Target, a putative ACR from Cardiobacterium (possibly one domain of it): MKSLALTALTLSLAAHADHVWLHDGEAIIRAEIAADNASRMRGLMYRPWLAPGTGMLFLFDPPQPVSFWMKNTLIPLDIRYYDVAGHLVAYHLATPCLSEPCTHYPGRGRVAYVLETRARYRLIPPTQPLRLLAVPPAWR

Starting nanobody (VHH): QLQLVESGGGLVQAGGSLRLSCTASGSIIRMGWFRQGPGKEREFVAYIQWFSGSTYYADSVKGRFTISRDNAKNTLYLQMNSLKSEDTAVYYCAAKPLFSDGGLVWGKGTRVTVSS

This is the structural model for those sequences.
Amino acid sequence: MKSLALTALTLSLAAHADHVWLHDGEAIIRAEIAADNASRMRGLMYRPWLAPGTGMLFLFDPPQPVSFWMKNTLIPLDIRYYDVAGHLVAYHLATPCLSEPCTHYPGRGRVAYVLETRARYRLIPPTQPLRLLAVPPAWR
Amino acid sequence: QLQLVESGGGLVQAGGSLRLSCTASGSIIRMGWFRQGPGKEREFVAYIQWFSGSTYYADSVKGRFTISRDNAKNTLYLQMNSLKSEDTAVYYCAAKPLFSDGGLVWGKGTRVTVSS
Repeated sequence: MKSLALTALTLSLAAHADHVWLHDGEAIIRAEIAADNASRMRGLMYRPWLAPGTGMLFLFDPPQPVSFWMKNTLIPLDIRYYDVAGHLVAYHLATPCLSEPCTHYPGRGRVAYVLETRARYRLIPPTQPLRLLAVPPAWR
Repeated sequence: QLQLVESGGGLVQAGGSLRLSCTASGSIIRMGWFRQGPGKEREFVAYIQWFSGSTYYADSVKGRFTISRDNAKNTLYLQMNSLKSEDTAVYYCAAKPLFSDGGLVWGKGTRVTVSS
């Protein structure tokens, strides 16, 4: 059986609803989901650009201590750590790292979700609980 | 307020097959099936981690039952093959919602009766 190497190119993952719509108290974010070890380790590596209003949501079930780095990540990111209820517990402005050693950007406590978005260079990120939106905004 | 609606229960002869469905009204991180037989405690049957697709089964159903999901329909399935009279129970769908500090959300259940 030929592996669907074409599906391993991940274009068909969008047909599996691998995105969620989030509201951080200020903005709506369309976040790609990283829920297994391989997708979490790859993260946003090698992406030269992220569209405004997009990001990646990393899932950890069960919640656990986590620490992220920026190896092979080409653009600056905001890294936000959340508990199971969506409360912000830590955040960092993270910069690209193309050769080790890379800075580690630790979470705090037991983390269930990590949100990576384009760096906005704010002193403090939005601190309201992260919320899911049931449907894309404004179109329904 | 996540809601779960099960379907697919019914009467089936031993050795037969049945497929249960459960549709969720919101986003979930994991979802599964429990069952409660006559005079028994509710027991775990199977669950799936929604986004990764990882599955887990109780020993009593391994090889006979298959849990799966259709992400586009937000629907969980349980394919039950080689049914035995011991599988007679009310089957409950359960889910852990995203961004929830609470316990599992439960469906109302669907009855499966396996006749010999």

The site combines a largely hydrophobic strand surface, including target Ile33, Leu59 and Tyr113, with loops bearing Val84, Ala85, Leu130, Leu132 and the acidic Asp36 and Asp61. The nanobody meets it with its three binding loops, CDR1, CDR2 and CDR3. Residues are numbered sequentially along each chain, not by an antibody scheme. All structures and binding outcomes here are computed from a model, not measured.

## Round 1: D101K

D101K in CDR3 leaves predicted affinity about level with the starting design, which remains the reference (the best design so far). Binder Asp101 rests against target Ala85, and lysine also reaches Val84. Neither neighbour is charged, which may explain why reversing the charge matters so little.

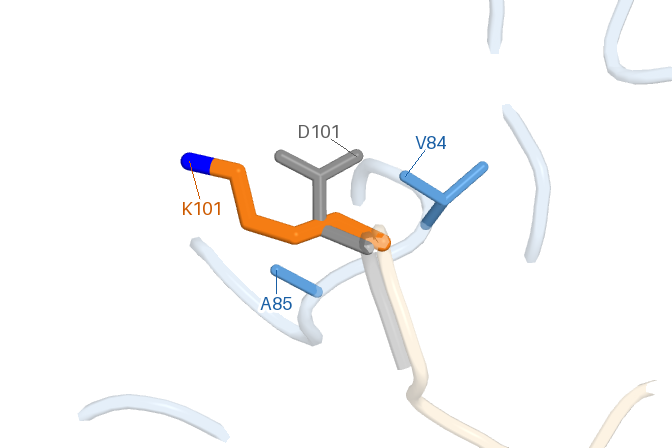
D101K beside target Val84 and Ala85, with the old side chain gray, the new one orange and target residues blue. These views use one predicted model apiece and draw its polar contacts as dashes; the text counts only contacts that most of the models share.

## Round 2: F99I

With F99I in CDR3, the design ranks higher and becomes the reference. Isoleucine keeps the backbone hydrogen bond to target Tyr113 and the packing against Tyr113 and Leu130, but gives up Leu22, Gly86 and Leu132. Binder Leu98 gains target Leu59, while binder Ser52 loses Ala35. The smaller, branched side chain may let the loop settle more comfortably.

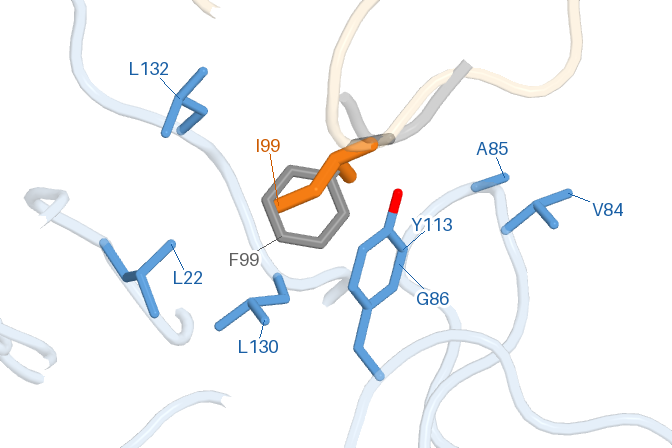
F99I among target Leu22, Gly86, Tyr113, Leu130 and Leu132.

## Round 3: F51H and S100R

F51H in CDR2, paired with S100R in CDR3, comes out behind in the prediction. In the reference, binder Phe51 lies against target Asp18, Ile33, Ala35 and Leu59, and binder Ser100 forms a backbone-to-backbone hydrogen bond with Val84. The variant cannot be placed reliably. Either the more polar ring or the bulky, charged arginine could be responsible.

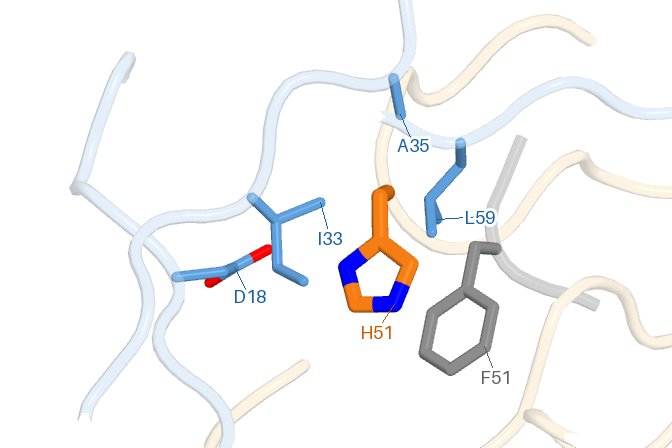
F51H with target Asp18, Ile33, Ala35 and Leu59.

## Round 4: F51M and S100F

Predicted affinity is far lower with F51M and S100F. The model finds no dependable binding arrangement, so the new contacts are unknown. Methionine replaces a flat ring with a flexible chain beside target Ile33 and Leu59, and phenylalanine adds bulk near Val84, but their effects cannot be separated.

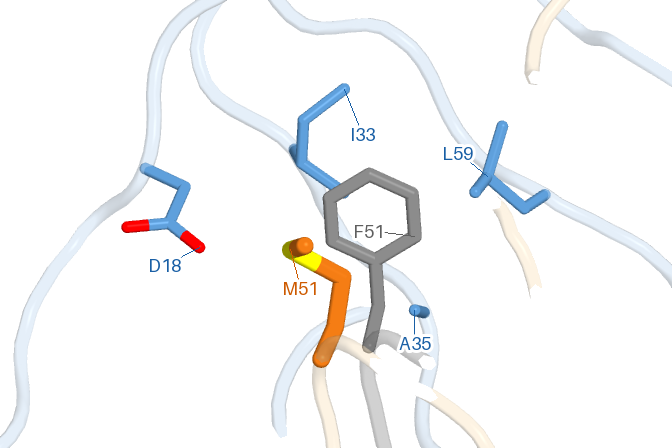
F51M with target Asp18, Ile33, Ala35 and Leu59.

## Round 5: S54T

The CDR2 change S54T ranks about the same as the reference and is not kept. Neither serine nor threonine makes lasting contact with the target, so the added methyl group probably has nothing to act on.

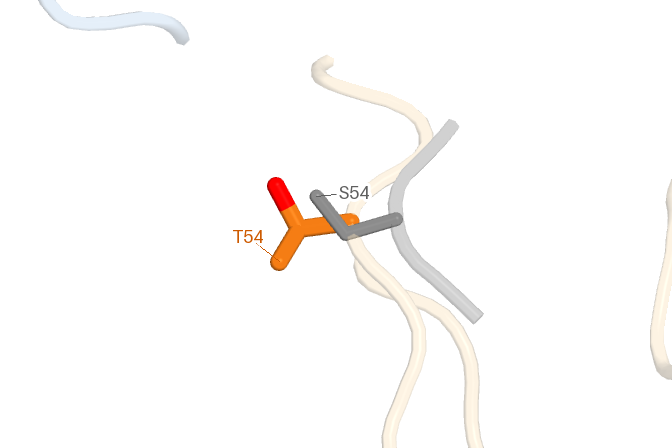
S54T, with no target residue near enough to be drawn.

## Round 6: F51Y

The design with F51Y is expected to be a stronger binder and becomes the reference. Tyrosine retains target Asp18, Ile33 and Leu59, while the contact with Ala35 passes to binder Ser52. The ring still covers the hydrophobic patch, and its hydroxyl may suit the polar edge near Asp18, although no new hydrogen bond appears.

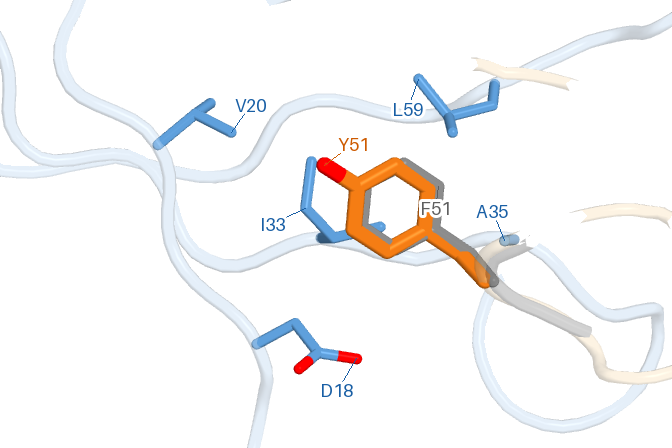
F51Y among target Asp18, Val20, Ile33, Ala35 and Leu59.

## Round 7: Y51L and S100D

Together, Y51L and S100D rank far lower. The variant has no reliable position on the target. Leucine removes the ring that covers target Ile33 and Leu59, and aspartate brings a negative charge near Val84. This round alone cannot apportion the loss.

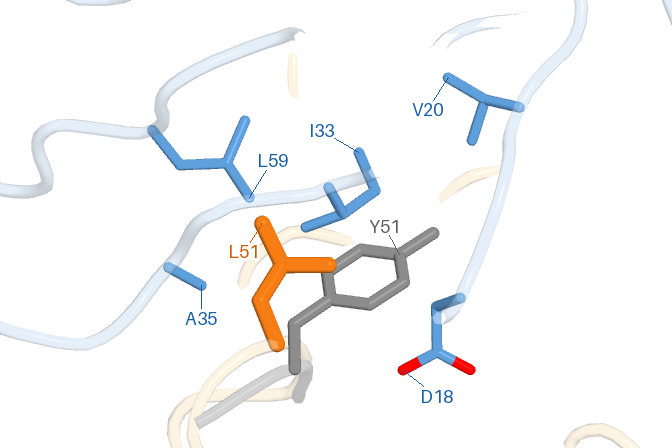
Y51L laid onto the earlier design's pose, near target Asp18, Ile33 and Leu59.

## Round 8: S27N and I29L

The CDR1 changes S27N and I29L come out ahead in the prediction, and both enter the reference. Binder Ser27 only grazes target Leu132, whereas the longer asparagine sits against it, as binder Ile99 now does too. Leucine at 29 keeps target Asp61 but loses Tyr113, and binder Arg30 loses its packing against Asp61. Better coverage of Leu132 may explain the gain, though neither change is tested alone.

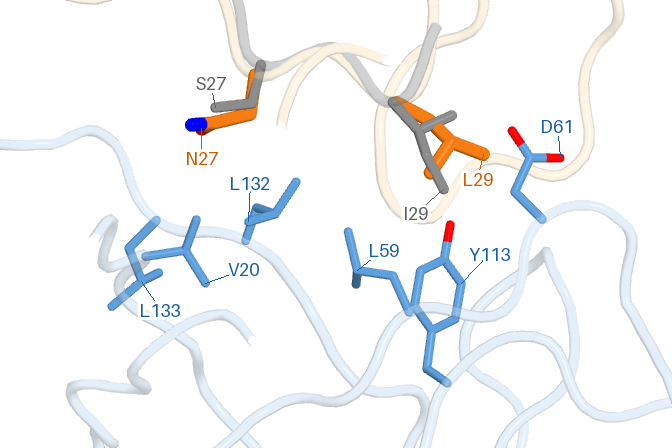
S27N and I29L with target Leu59, Asp61, Tyr113 and Leu132.

## Round 9: L29I and Y51F

L29I and Y51F restore two starting residues, and predicted affinity is far lower. Position 29 still meets target Asp61, and position 51 still meets Asp18, Ile33 and Leu59, so the contacts do not explain the drop. It agrees with the preference for tyrosine in round 6, but position 29 may also contribute.

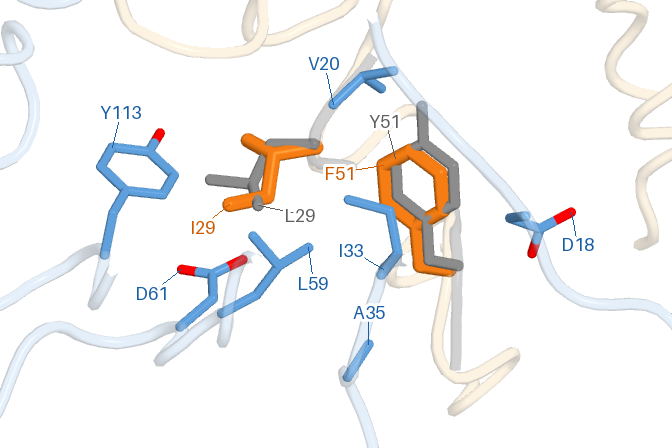
L29I and Y51F with target Asp18, Ile33, Leu59 and Asp61.

## Round 10: I99F and S100D

The variant carrying I99F and S100D is expected to be a much weaker binder. Phenylalanine adds target Leu22, Leu57 and Gly86 to the contacts of isoleucine, and aspartate keeps the backbone bond to Val84. Elsewhere, binder Gln49 loses its hydrogen bond to the backbone of target Asp61. As in round 2, touching more of the target does not ensure a higher rank.

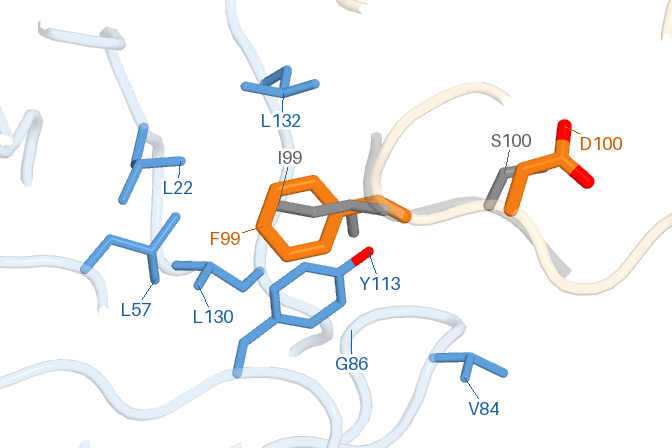
I99F and S100D among target Leu22, Leu57, Val84, Gly86 and Tyr113.

## Round 11: Y51L

On its own, Y51L comes out far behind in the prediction. Tyrosine lies against target Asp18, Ile33 and Leu59, while the leucine variant yields no trustworthy complex. Hydrophobicity alone seems insufficient here, and the patch probably favors a broad, flat ring.

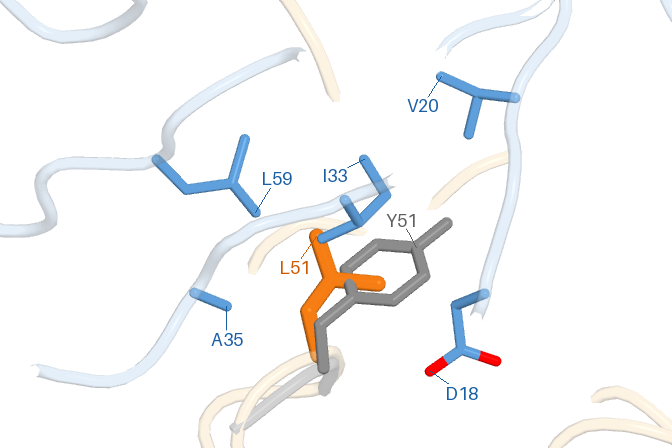
Y51L superimposed on the earlier design's pose, beside target Asp18, Ile33 and Leu59.

## Round 12: S100D

S100D alone ranks far lower than the reference. The backbone hydrogen bond to target Val84 persists, so no lost contact accounts for the result. One possibility is the cost of stripping water from a carboxylate beside a nonpolar loop. Each change from round 7 is thus unfavorable by itself in the current reference, and S100D could account for the loss in round 10.

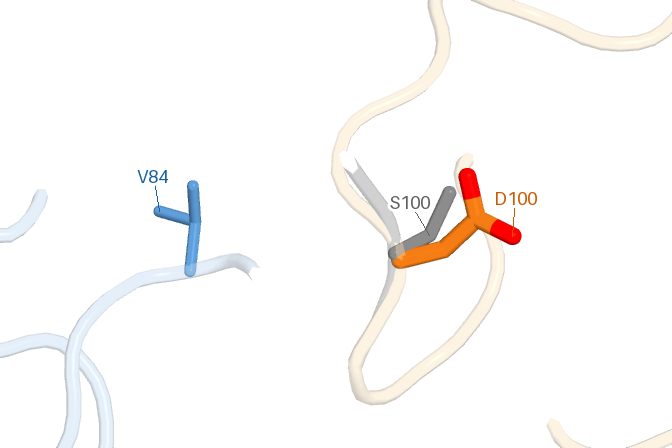
S100D beside target Val84.

## Round 13: I28P and Q49K

Predicted affinity is higher with I28P in CDR1 and Q49K in CDR2, and both are carried forward. Lysine keeps the hydrogen bond that glutamine makes to the backbone of target Asp61 and also packs against that residue, bringing positive charge to an acidic spot. Position 28 has no stable target contact before or after, though proline may stiffen the loop. Binder Ile99 loses target Leu132. Either change could supply the gain.

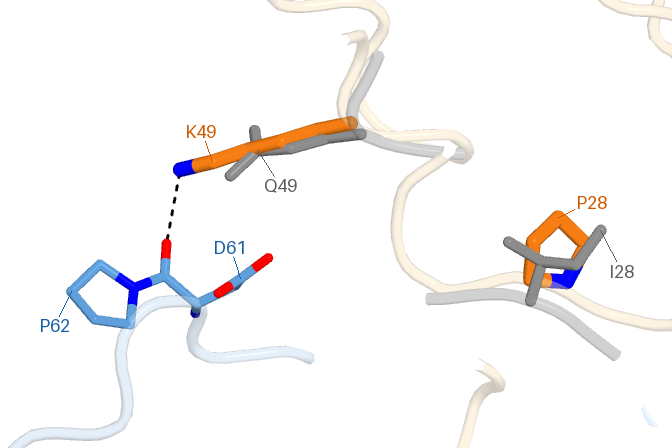
I28P and Q49K with target Asp61 and Pro62.

## Round 14: L98Q

L98Q in CDR3 is expected to give a far weaker binder. Binder Leu98 nestles among target Leu59, Tyr113 and Leu132, and with glutamine the model cannot settle on a complex. A polar amide is probably a poor fit for this hydrophobic cluster.

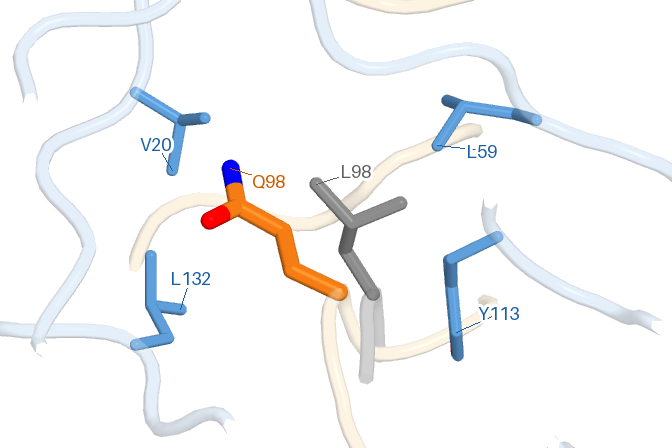
L98Q among target Val20, Leu59, Tyr113 and Leu132.

## Round 15: L29V and S52N

The combination of L29V and S52N falls far behind in the prediction. The shorter valine loses target Asp61 and only brushes Leu59 and Tyr113. Asparagine keeps the serine's contact with target Ala35, adds a hydrogen bond to its backbone and reaches Asp36. Lost packing at 29 may outweigh these additions, or asparagine may carry a cost of its own.

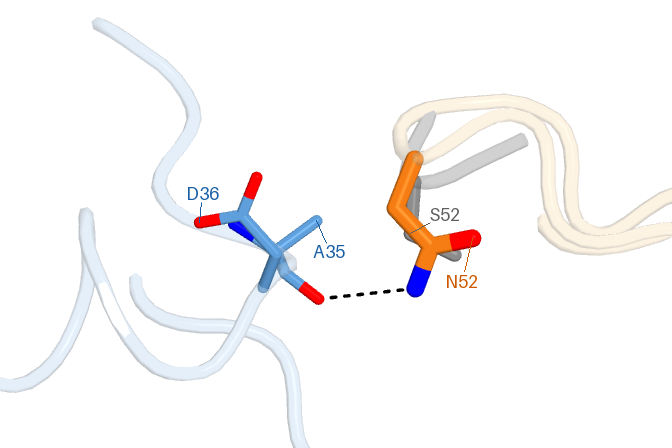
S52N beside target Ala35 and Asp36.

## Round 16: Y51H and S100G

With Y51H and S100G, the design ranks lower, and the reference stands. Histidine keeps target Ile33 and Leu59 and adds packing and a hydrogen bond with Asp18, while glycine preserves the backbone bond to Val84. The smaller, more polar ring may cover the patch less well, or glycine may loosen CDR3.

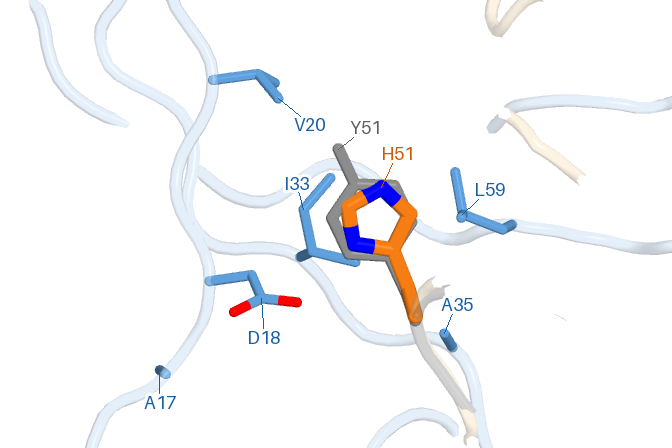
Y51H among target Asp18, Val20, Ile33, Ala35 and Leu59.

## The resulting design

The best design overall is the reference from round 13, which carries S27N, I28P, I29L, Q49K, F51Y and F99I. Its predicted affinity is far higher than that of the start, and its interface is modelled with confidence.

Final sequence: QLQLVESGGGLVQAGGSLRLSCTASGNPLRMGWFRQGPGKEREFVAYIKWYSGSTYYADSVKGRFTISRDNAKNTLYLQMNSLKSEDTAVYYCAAKPLISDGGLVWGKGTRVTVSS

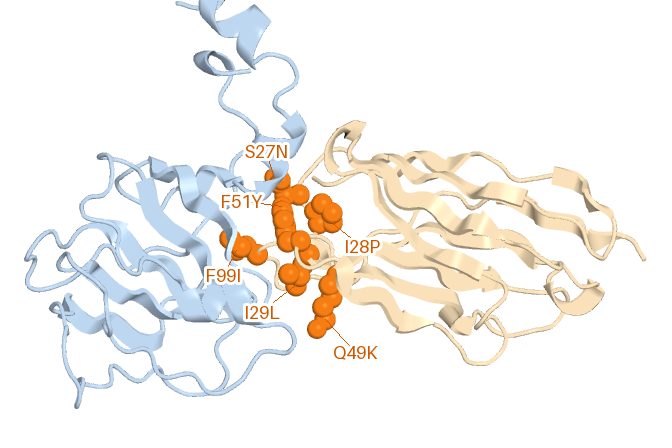
The final complex, with the target pale blue, the binder pale orange and side chains that differ from the start as orange spheres.

## What the predictions favor

The predictions favor well-fitted hydrophobic side chains over the target's strands. Binder position 51 does best with tyrosine over target Ile33 and Leu59. Position 98 favors leucine against Leu59, Tyr113 and Leu132, and position 99 prefers isoleucine to phenylalanine beside Tyr113 and Leu130.

Around this core, the favored design surrounds target Asp61 with packing from binder Leu29, a salt bridge from Arg30 and a hydrogen bond from Lys49, while binder Asn27 covers target Leu132. Support for the new residues at 27, 28, 29 and 49 comes only from paired changes. CDR3 makes backbone hydrogen bonds to target Tyr113 and Val84, and small, neutral serine remains the best-supported choice at 100. The changes tried at 54 and 101 make little predicted difference.

The clearest things to avoid are leucine in place of the ring at 51, a polar amide at 98 and aspartate at 100. Extra contacts or hydrogen bonds are not in themselves a sign of higher predicted affinity.